# Fitting a nanobody to holo-[acyl-carrier-protein] synthase

The surface this nanobody covers on *Bacillus anthracis* holo-[acyl-carrier-protein] synthase spans strands, loops and parts of helices. Hydrophobic side chains lie among charged groups, hydroxyls and exposed backbone.

Target sequence: MIVGIGIDIIELNRIEKMLDGKLKFMERILTENERNVAKGLKGSRLTEFVAGRFAAKEAYSKAVGTGIGKEVSFLDIEVRNDDRGKPILITSTEHIVHLSISHSKEFAVAQVVLESSSS

Starting nanobody: QVQLQESGGGLVQAGGSLRLSCAASGYTVSENPNAWYRQAPGKEREFVAAINSSGHIRYADSVKGRFTISRDNAKNTVYLQMNSLKPEDTAVYYCAAFLIESSVQKRYWGQGTQVTVSS

The two are predicted to dock like this:
Amino acid sequence: MIVGIGIDIIELNRIEKMLDGKLKFMERILTENERNVAKGLKGSRLTEFVAGRFAAKEAYSKAVGTGIGKEVSFLDIEVRNDDRGKPILITSTEHIVHLSISHSKEFAVAQVVLESSSS
Amino acid sequence: QVQLQESGGGLVQAGGSLRLSCAASGYTVSENPNAWYRQAPGKEREFVAAINSSGHIRYADSVKGRFTISRDNAKNTVYLQMNSLKPEDTAVYYCAAFLIESSVQKRYWGQGTQVTVSS
Repeated sequence: MIVGIGIDIIELNRIEKMLDGKLKFMERILTENERNVAKGLKGSRLTEFVAGRFAAKEAYSKAVGTGIGKEVSFLDIEVRNDDRGKPILITSTEHIVHLSISHSKEFAVAQVVLESSSS
Repeated sequence: QVQLQESGGGLVQAGGSLRLSCAASGYTVSENPNAWYRQAPGKEREFVAAINSSGHIRYADSVKGRFTISRDNAKNTVYLQMNSLKPEDTAVYYCAAFLIESSVQKRYWGQGTQVTVSS
């Protein structure tokens, strides 16, 4: 049973400006594992990576129905990839979490669907 | 495969302390989120505390300042130190782990350990 849906869209230019202007922005948004992946990325690929993770975490918080920052921070949520490169959101939640991330030239969008894991 | 075994529950007077242990096998504690949940009679299972692979910790508001989650990576074990216990902390406490399997996050539970706080 679906118990929550969230979507978030973010301008890549906004993320690019935050990366240039704020030294701690990635530390606030990305877990250590995610920052290690980011070290291998530059330019627009870095911007897309960070924007996608930002949007995914915002979409998750919307699906749960809480904002980011009070009960759940950006650092409580991690996005990993499976063997085929599919993004997977991992966090301590009682729900099954489905994630999709897409990009265009100007935007990143993420959608989260929460399913009940109870029998 | 994945197994979680809680121990350390029991009967304690209000104001007392208990330390719960969750011995894990079939996965690496330091590489995945781990959490404690609890379920009081007639209530839904509720979140208590979590620690993720990067060591980021969060607590339910009701236990902040009294409970401490930790882990010992060499023993592959997660702990919950519970201080200043109250009768409303009475519940079955469950350890949980969150792993990626088949391109989704899957949650594993232990069998639970009873904590009873007498007034």

All structures described here are computational estimates, as is every gain, loss or neutral effect. Numbering runs sequentially along each chain and follows no antibody scheme. Each candidate makes one or two swaps in the nanobody's binding loops (CDR1, CDR2 and CDR3) and is compared with the reference, the best design so far.

## Arg58Phe

What does Arg58Phe do in CDR2? The modelled interaction gets much weaker. Arg58 lies against target Asp76 and hydrogen-bonds to both the side chain and backbone of target Ser92. Phenylalanine can form neither bond, which may explain the loss, but the candidate has no reliable modelled placement to inspect.

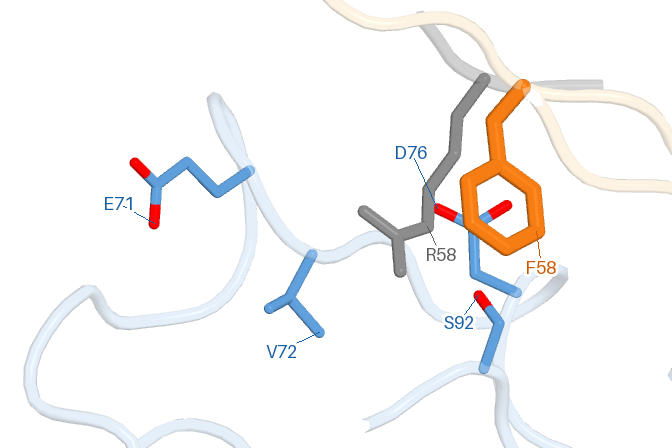
Arg58Phe, with the old side chain in gray, the new one in orange, and target Glu71, Val72, Asp76 and Ser92 in blue. These views use one predicted model apiece and draw its polar contacts as dashes; the text goes by what most predictions agree on, which may be fewer bonds.

## Arg58Asn

How does the polar swap Arg58Asn fare? Predicted affinity decreases. Asparagine still touches target Asp76 and bonds to the backbone of target Glu71, but both bonds to Ser92 disappear. It is probably too short to span the same gap, and the starting design remains the reference.

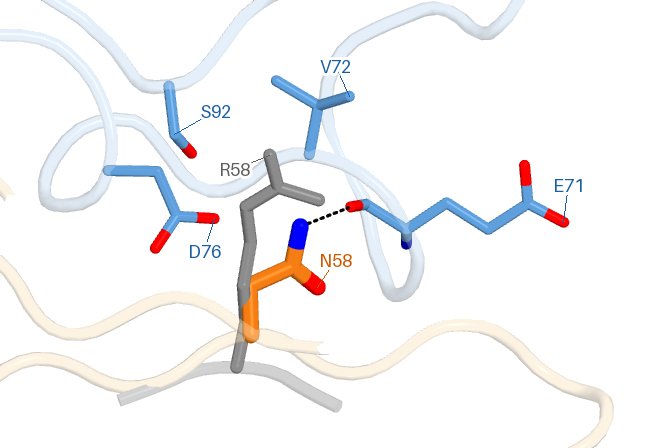
Arg58Asn beside target Glu71, Val72, Asp76 and Ser92.

## Pro33Leu

What follows from Pro33Leu in CDR1? The swap is predicted to be helpful. Proline rests only on target Ile90, whereas leucine extends along the strand over Ile90, Thr91 and Ser92. The longer hydrophobic side chain seems to fill this space better. Elsewhere, binder Phe47 meets target Ser92 and binder Ser54 bonds to target Asn33. Leu33 is carried forward.

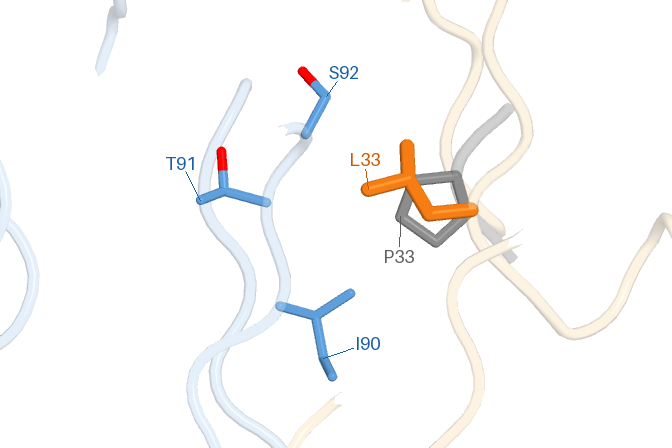
Pro33Leu with target Ile90, Thr91 and Ser92.

## Gln105Val

What happens with Gln105Val in CDR3? The modelled interaction gets stronger. Glutamine touches target Ile90 and bonds to the backbone of Thr91, while valine keeps only the Ile90 contact. A compact, less flexible nonpolar group may suit isoleucine, although the contacts alone do not explain the gain. Val105 joins the reference.

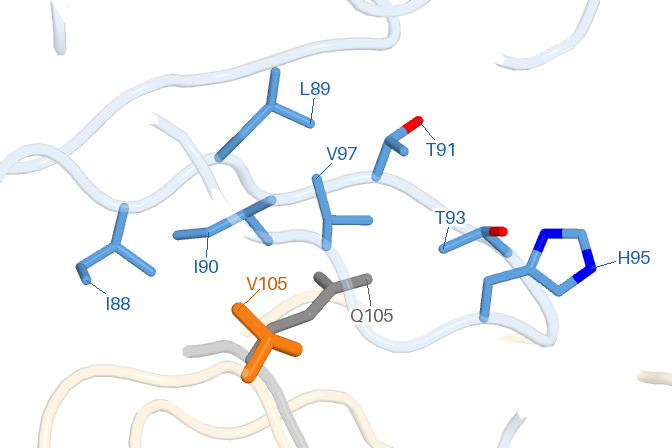
Gln105Val near target Ile88, Leu89, Ile90 and Thr91.

## His56Tyr and Arg58Lys

How do His56Tyr and Arg58Lys work together in CDR2? The predicted effect is probably negative. His56 leans on target Leu75, and tyrosine spreads onto Ser73 and Asp76 as well. Lysine forms a salt bridge with target Asp76 but gives up arginine's contacts with Val72 and Ser92. The new contacts may not repay those losses, though neither swap can be blamed alone.

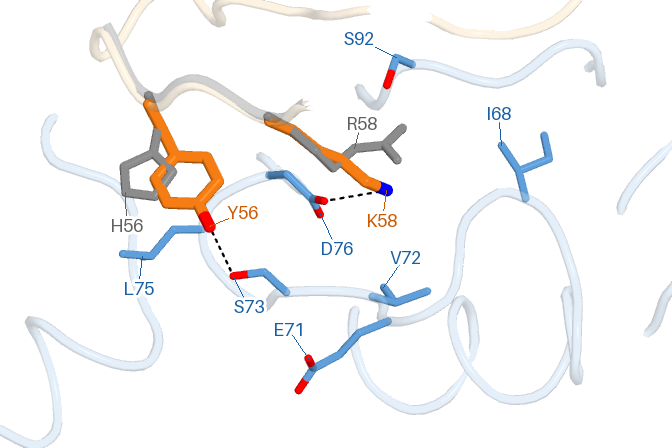
His56Tyr and Arg58Lys among target Val72, Ser73, Leu75, Asp76 and Ser92.

## Arg58Asn on the current reference

What does Arg58Asn do with Leu33 and Val105 in place? Predicted affinity decreases slightly. Asparagine stays against target Asp76 but loses Val72 and the bonds to Ser92, again suggesting too little reach. Binder Val105 also slips off target Ile90. Arg58 stays.

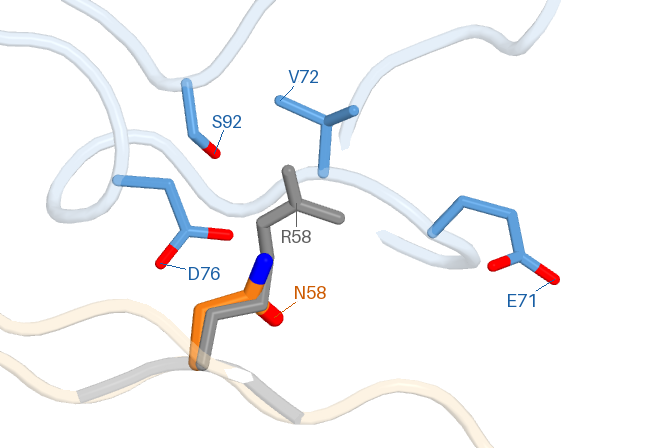
Arg58Asn with target Glu71, Val72, Asp76 and Ser92.

## Phe98Ala and Arg107Pro

What comes of pairing Phe98Ala with Arg107Pro in CDR3? By the model, this candidate is slightly less likely to bind. Alanine gives up the ring's contact with target Ser92. Proline cannot make arginine's bonds to the backbone of target Thr93 and Glu94, but it settles against Glu94, His95, Ile96 and Ser117. Binder framework residues Tyr37 and Arg45 also engage target Glu94, perhaps cushioning the loss.

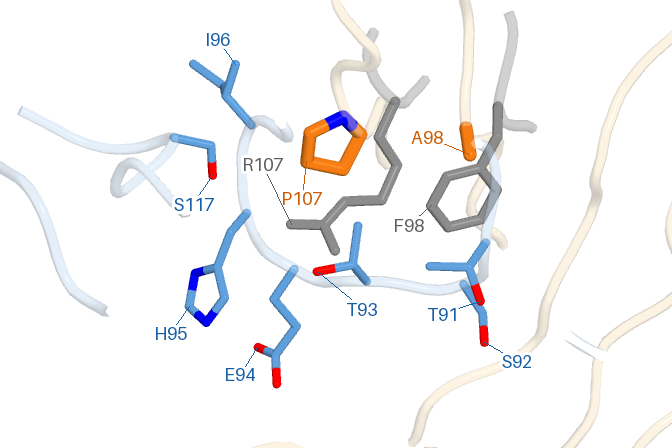
Phe98Ala and Arg107Pro along target Thr91 through Ile96, with Ser117.

## His56Lys and Phe98Leu

Where do His56Lys in CDR2 and Phe98Leu in CDR3 lead? Together they are predicted to be very harmful. In the reference, His56 rests on target Leu75 and Phe98 on target Ser92. With both rings replaced, the model finds no dependable arrangement of the complex, so the cause remains unresolved.

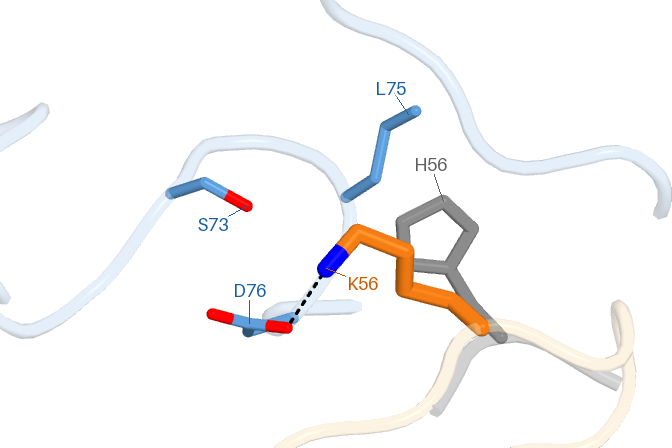
His56Lys beside target Ser73, Leu75 and Asp76.

## Arg58Asn and Arg107Pro

What if Arg58Asn and Arg107Pro are combined? The modelled interaction gets far weaker. Asn58 retains only target Asp76, and Pro107 hardly reaches target Thr93 and Glu94. Both arginines bond to the target loop running from Ser92 to Glu94, so replacing them plausibly loosens it from CDR2 and CDR3 at once.

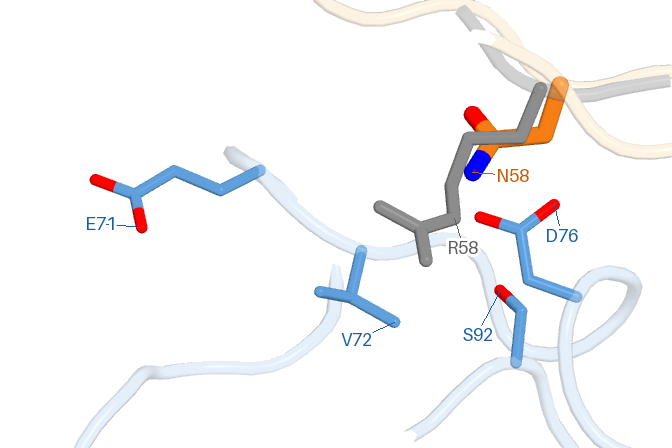
Arg58Asn facing target Glu71, Val72, Asp76 and Ser92.

## Val104Ala

How does the model respond to Val104Ala in CDR3? Predicted affinity is about unchanged. Valine only grazes target Ile88, Ile96 and His98, and alanine grazes Ile88, so there appears to be little packing to lose. The reference keeps Val104.

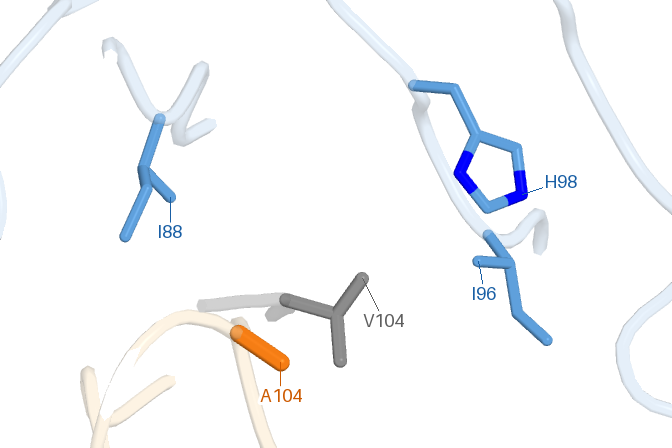
Val104Ala near target Ile88, Ile96 and His98.

## Phe98Tyr and Ser103Gly

What do Phe98Tyr and Ser103Gly do in CDR3? The predicted effect is slightly positive. Tyrosine keeps the ring against target Ser92 and adds a bond to the backbone of Thr93, a natural role for its hydroxyl. Glycine loses serine's bond to target Asp82 and its packing against Lys86, but keeps the backbone bond to Lys86, which needs no side chain. Either swap could supply the gain, and both enter the reference.

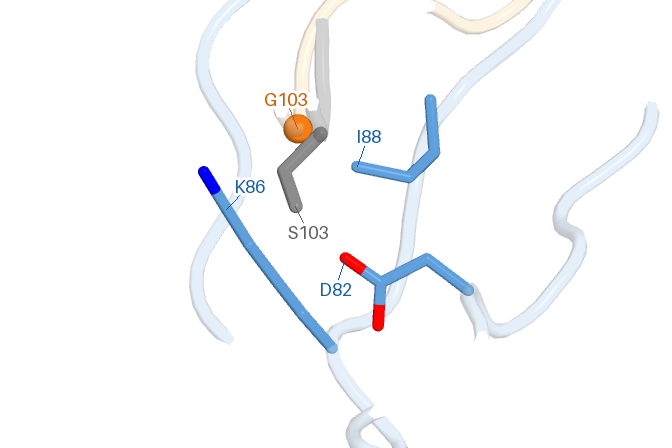
Ser103Gly with target Asp82, Lys86 and Ile88.

## Asn52Phe

What is the effect of Asn52Phe in CDR2? Predicted affinity decreases sharply. Asparagine bonds to the backbone of target Leu75, whereas phenylalanine lies against Asp76 and Thr91. Binder Glu31, Ser53 and Ser54 also lose their respective bonds to target Arg80, Glu78 and Thr31. The bulky ring seems to displace a whole polar network.

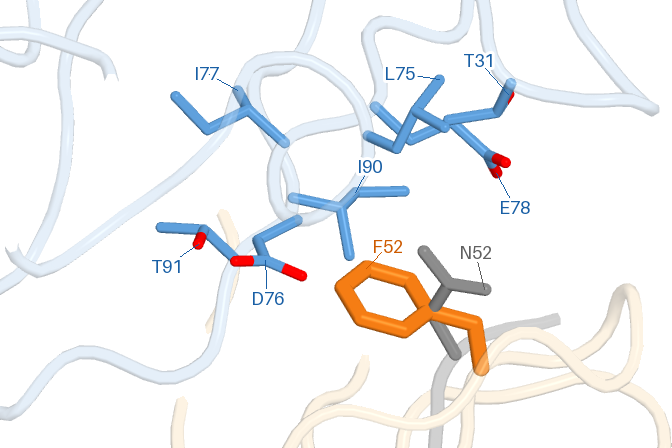
Asn52Phe among target Thr31, Leu75, Asp76, Glu78 and Thr91.

## Asn52Phe and Val104Ala

How does Asn52Phe behave alongside Val104Ala? The candidate is much less likely to bind, by the model. Phe52 trades the bond to target Leu75 for contact with Asp76, and the same neighboring bonds break. Ala104 only skims target Ile88. Given the single swaps, phenylalanine is the likely cause.

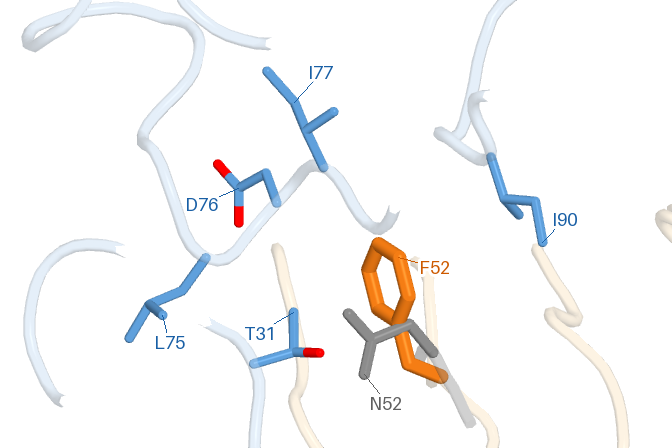
Asn52Phe with target Thr31, Leu75, Asp76, Ile77 and Ile90.

## Ile57Thr and Arg58Lys

What about the adjacent CDR2 swaps Ile57Thr and Arg58Lys? They are predicted to be harmless, with no clear gain. Either residue at position 57 scarcely meets target Asp76. Lysine loses the bonds to target Ser92 but gains a salt bridge with Asp76 and a bond to the backbone of Glu71. A long, positive side chain may therefore be what position 58 needs. The reference is unchanged.

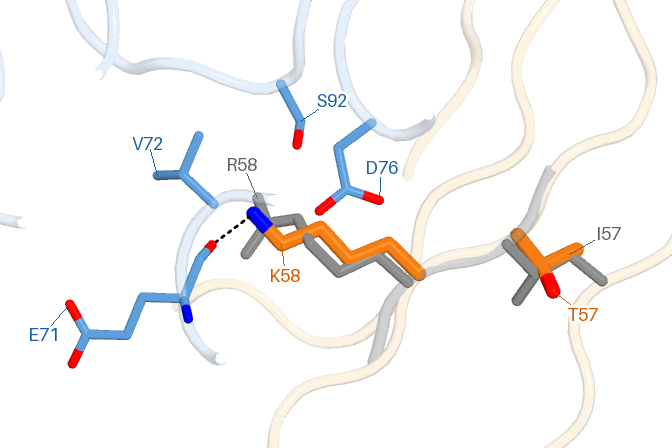
Ile57Thr and Arg58Lys beside target Glu71, Val72, Asp76 and Ser92.

## Arg107Pro

What does Arg107Pro do by itself? The predicted effect is strongly negative. Arginine bonds to the backbone of target Thr93 and lies along Glu94, while proline merely brushes Ser117. Binder Asn52, Ser53 and Ser54 lose bonds too. Proline packs more fully in the earlier candidate with Ala98, which suggests that its cost depends on the surrounding residues.

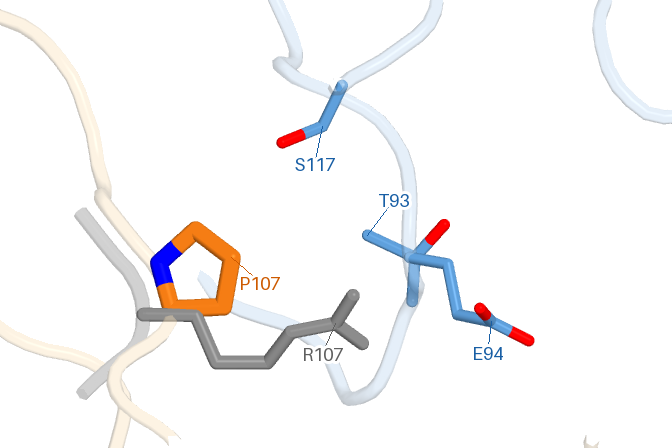
Arg107Pro with target Thr93, Glu94 and Ser117.

## Tyr98Gly and Val105Gln

How do Tyr98Gly and Val105Gln fare in CDR3? The modelled interaction stays about as strong. Glycine loses tyrosine's hold on target Ser92 and Thr93, while glutamine keeps target Ile90 and regains its bond to the Thr91 backbone. Binder Tyr37 now bonds to target Ser92, and binder Arg45 pairs with target Glu94. These may compensate, but the contacts do not fully explain the tie. Neither swap is kept.

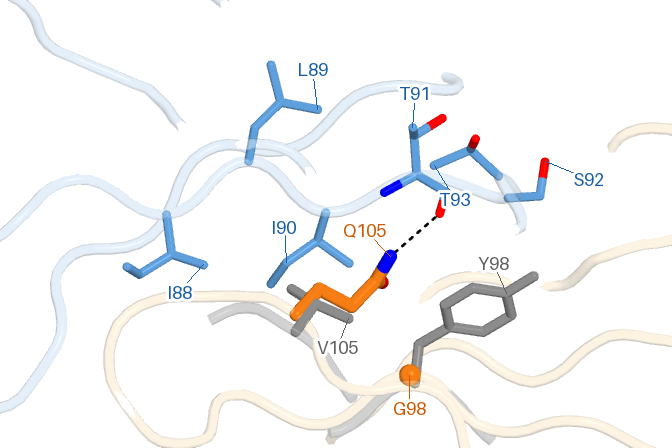
Tyr98Gly and Val105Gln along target Ile88 through Thr93.

## His56Ser

What results from His56Ser in CDR2? Predicted affinity holds roughly steady. Like histidine, serine touches target Leu75 and bonds to Asp76, and it adds a bond to the Leu75 backbone. A small polar group apparently does this job without a ring. His56 remains in the reference.

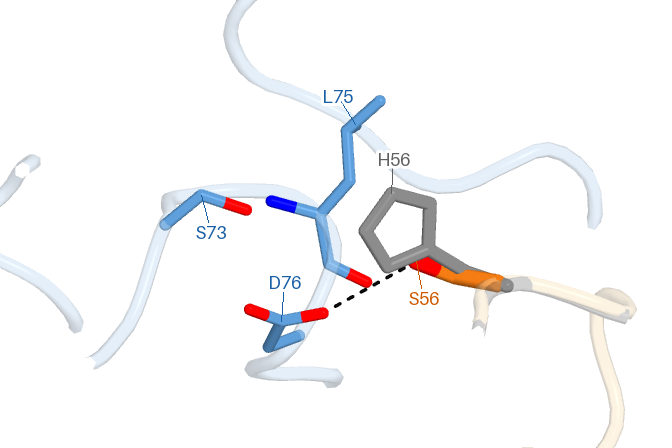
His56Ser near target Ser73, Leu75 and Asp76.

## Ser54Val

How does Ser54Val play out in CDR2? It is predicted to be highly harmful. Serine hydrogen-bonds to target Thr31, Asn33 and Glu78, whereas valine simply sits against Thr31 and Glu32. Replacing the hydroxyl with a branched nonpolar group probably leaves these polar partners unsatisfied. Binder His56 also loses its bond to target Asp76.

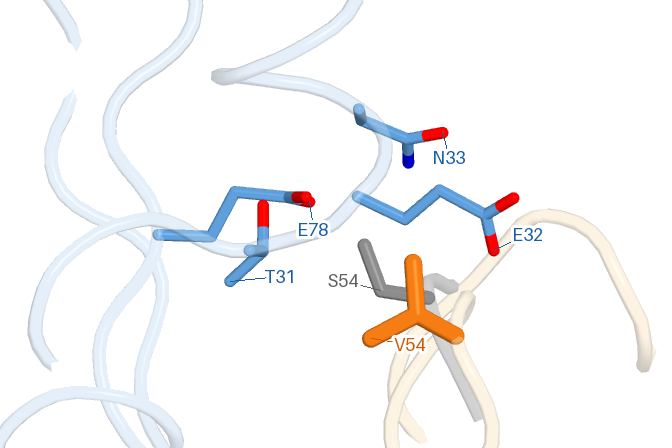
Ser54Val among target Thr31, Glu32, Asn33 and Glu78.

## Ser53Gln

What does Ser53Gln do one position earlier? The predicted effect is about neutral. Serine bonds to target Asn33, Glu78 and Arg80. Glutamine keeps the Glu78 bond and lays its longer chain against Glu78 and Ile90, seemingly an even exchange of hydrogen bonding for packing. The reference keeps Ser53.

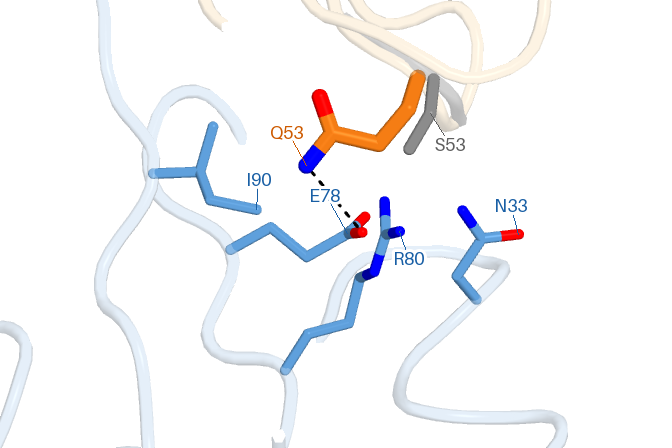
Ser53Gln with target Asn33, Glu78, Arg80 and Ile90.

## Pro33Leu, Phe98Tyr, Ser103Gly and Gln105Val together

The best design overall carries these four swaps, and its modelled interaction is far stronger than that of the starting nanobody. Its interface is predicted with confidence.

Final nanobody: QVQLQESGGGLVQAGGSLRLSCAASGYTVSENLNAWYRQAPGKEREFVAAINSSGHIRYADSVKGRFTISRDNAKNTVYLQMNSLKPEDTAVYYCAAYLIESGVVKRYWGQGTQVTVSS

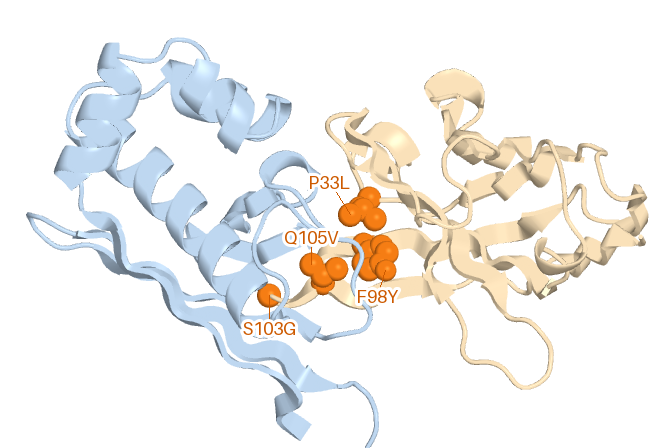
The whole final complex, with the target in pale blue, the binder in pale orange and the side chains that differ from the start as orange spheres.

## What this target wants from a binder

Around target Ile90, the predictions favor aliphatic side chains: leucine at binder position 33 and valine at 105, alongside the untested Ile100. Tyr98 with Gly103 adds a little, although a ring at 98 is not needed in every setting.

In CDR2, they favor small hydrogen-bonding residues, with Asn52 facing the backbone of target Leu75 and Ser54 facing target Thr31, Asn33 and Glu78. They also favor long, positive side chains at binder position 58, near target Asp76 and Ser92, and at 107, near target Thr93 and Glu94. Arginine serves at both, and lysine at 58 is tolerated alongside Thr57. The binder has some latitude at 53 (glutamine), 56 (serine) and 104 (alanine).

The predictions argue against phenylalanine at binder position 52 or 58, valine at 54, asparagine at 58 and proline at 107, and against combining Lys56 with Leu98. Nonpolar swaps fare best over target Ile90 and poorly where they displace the polar contacts around it.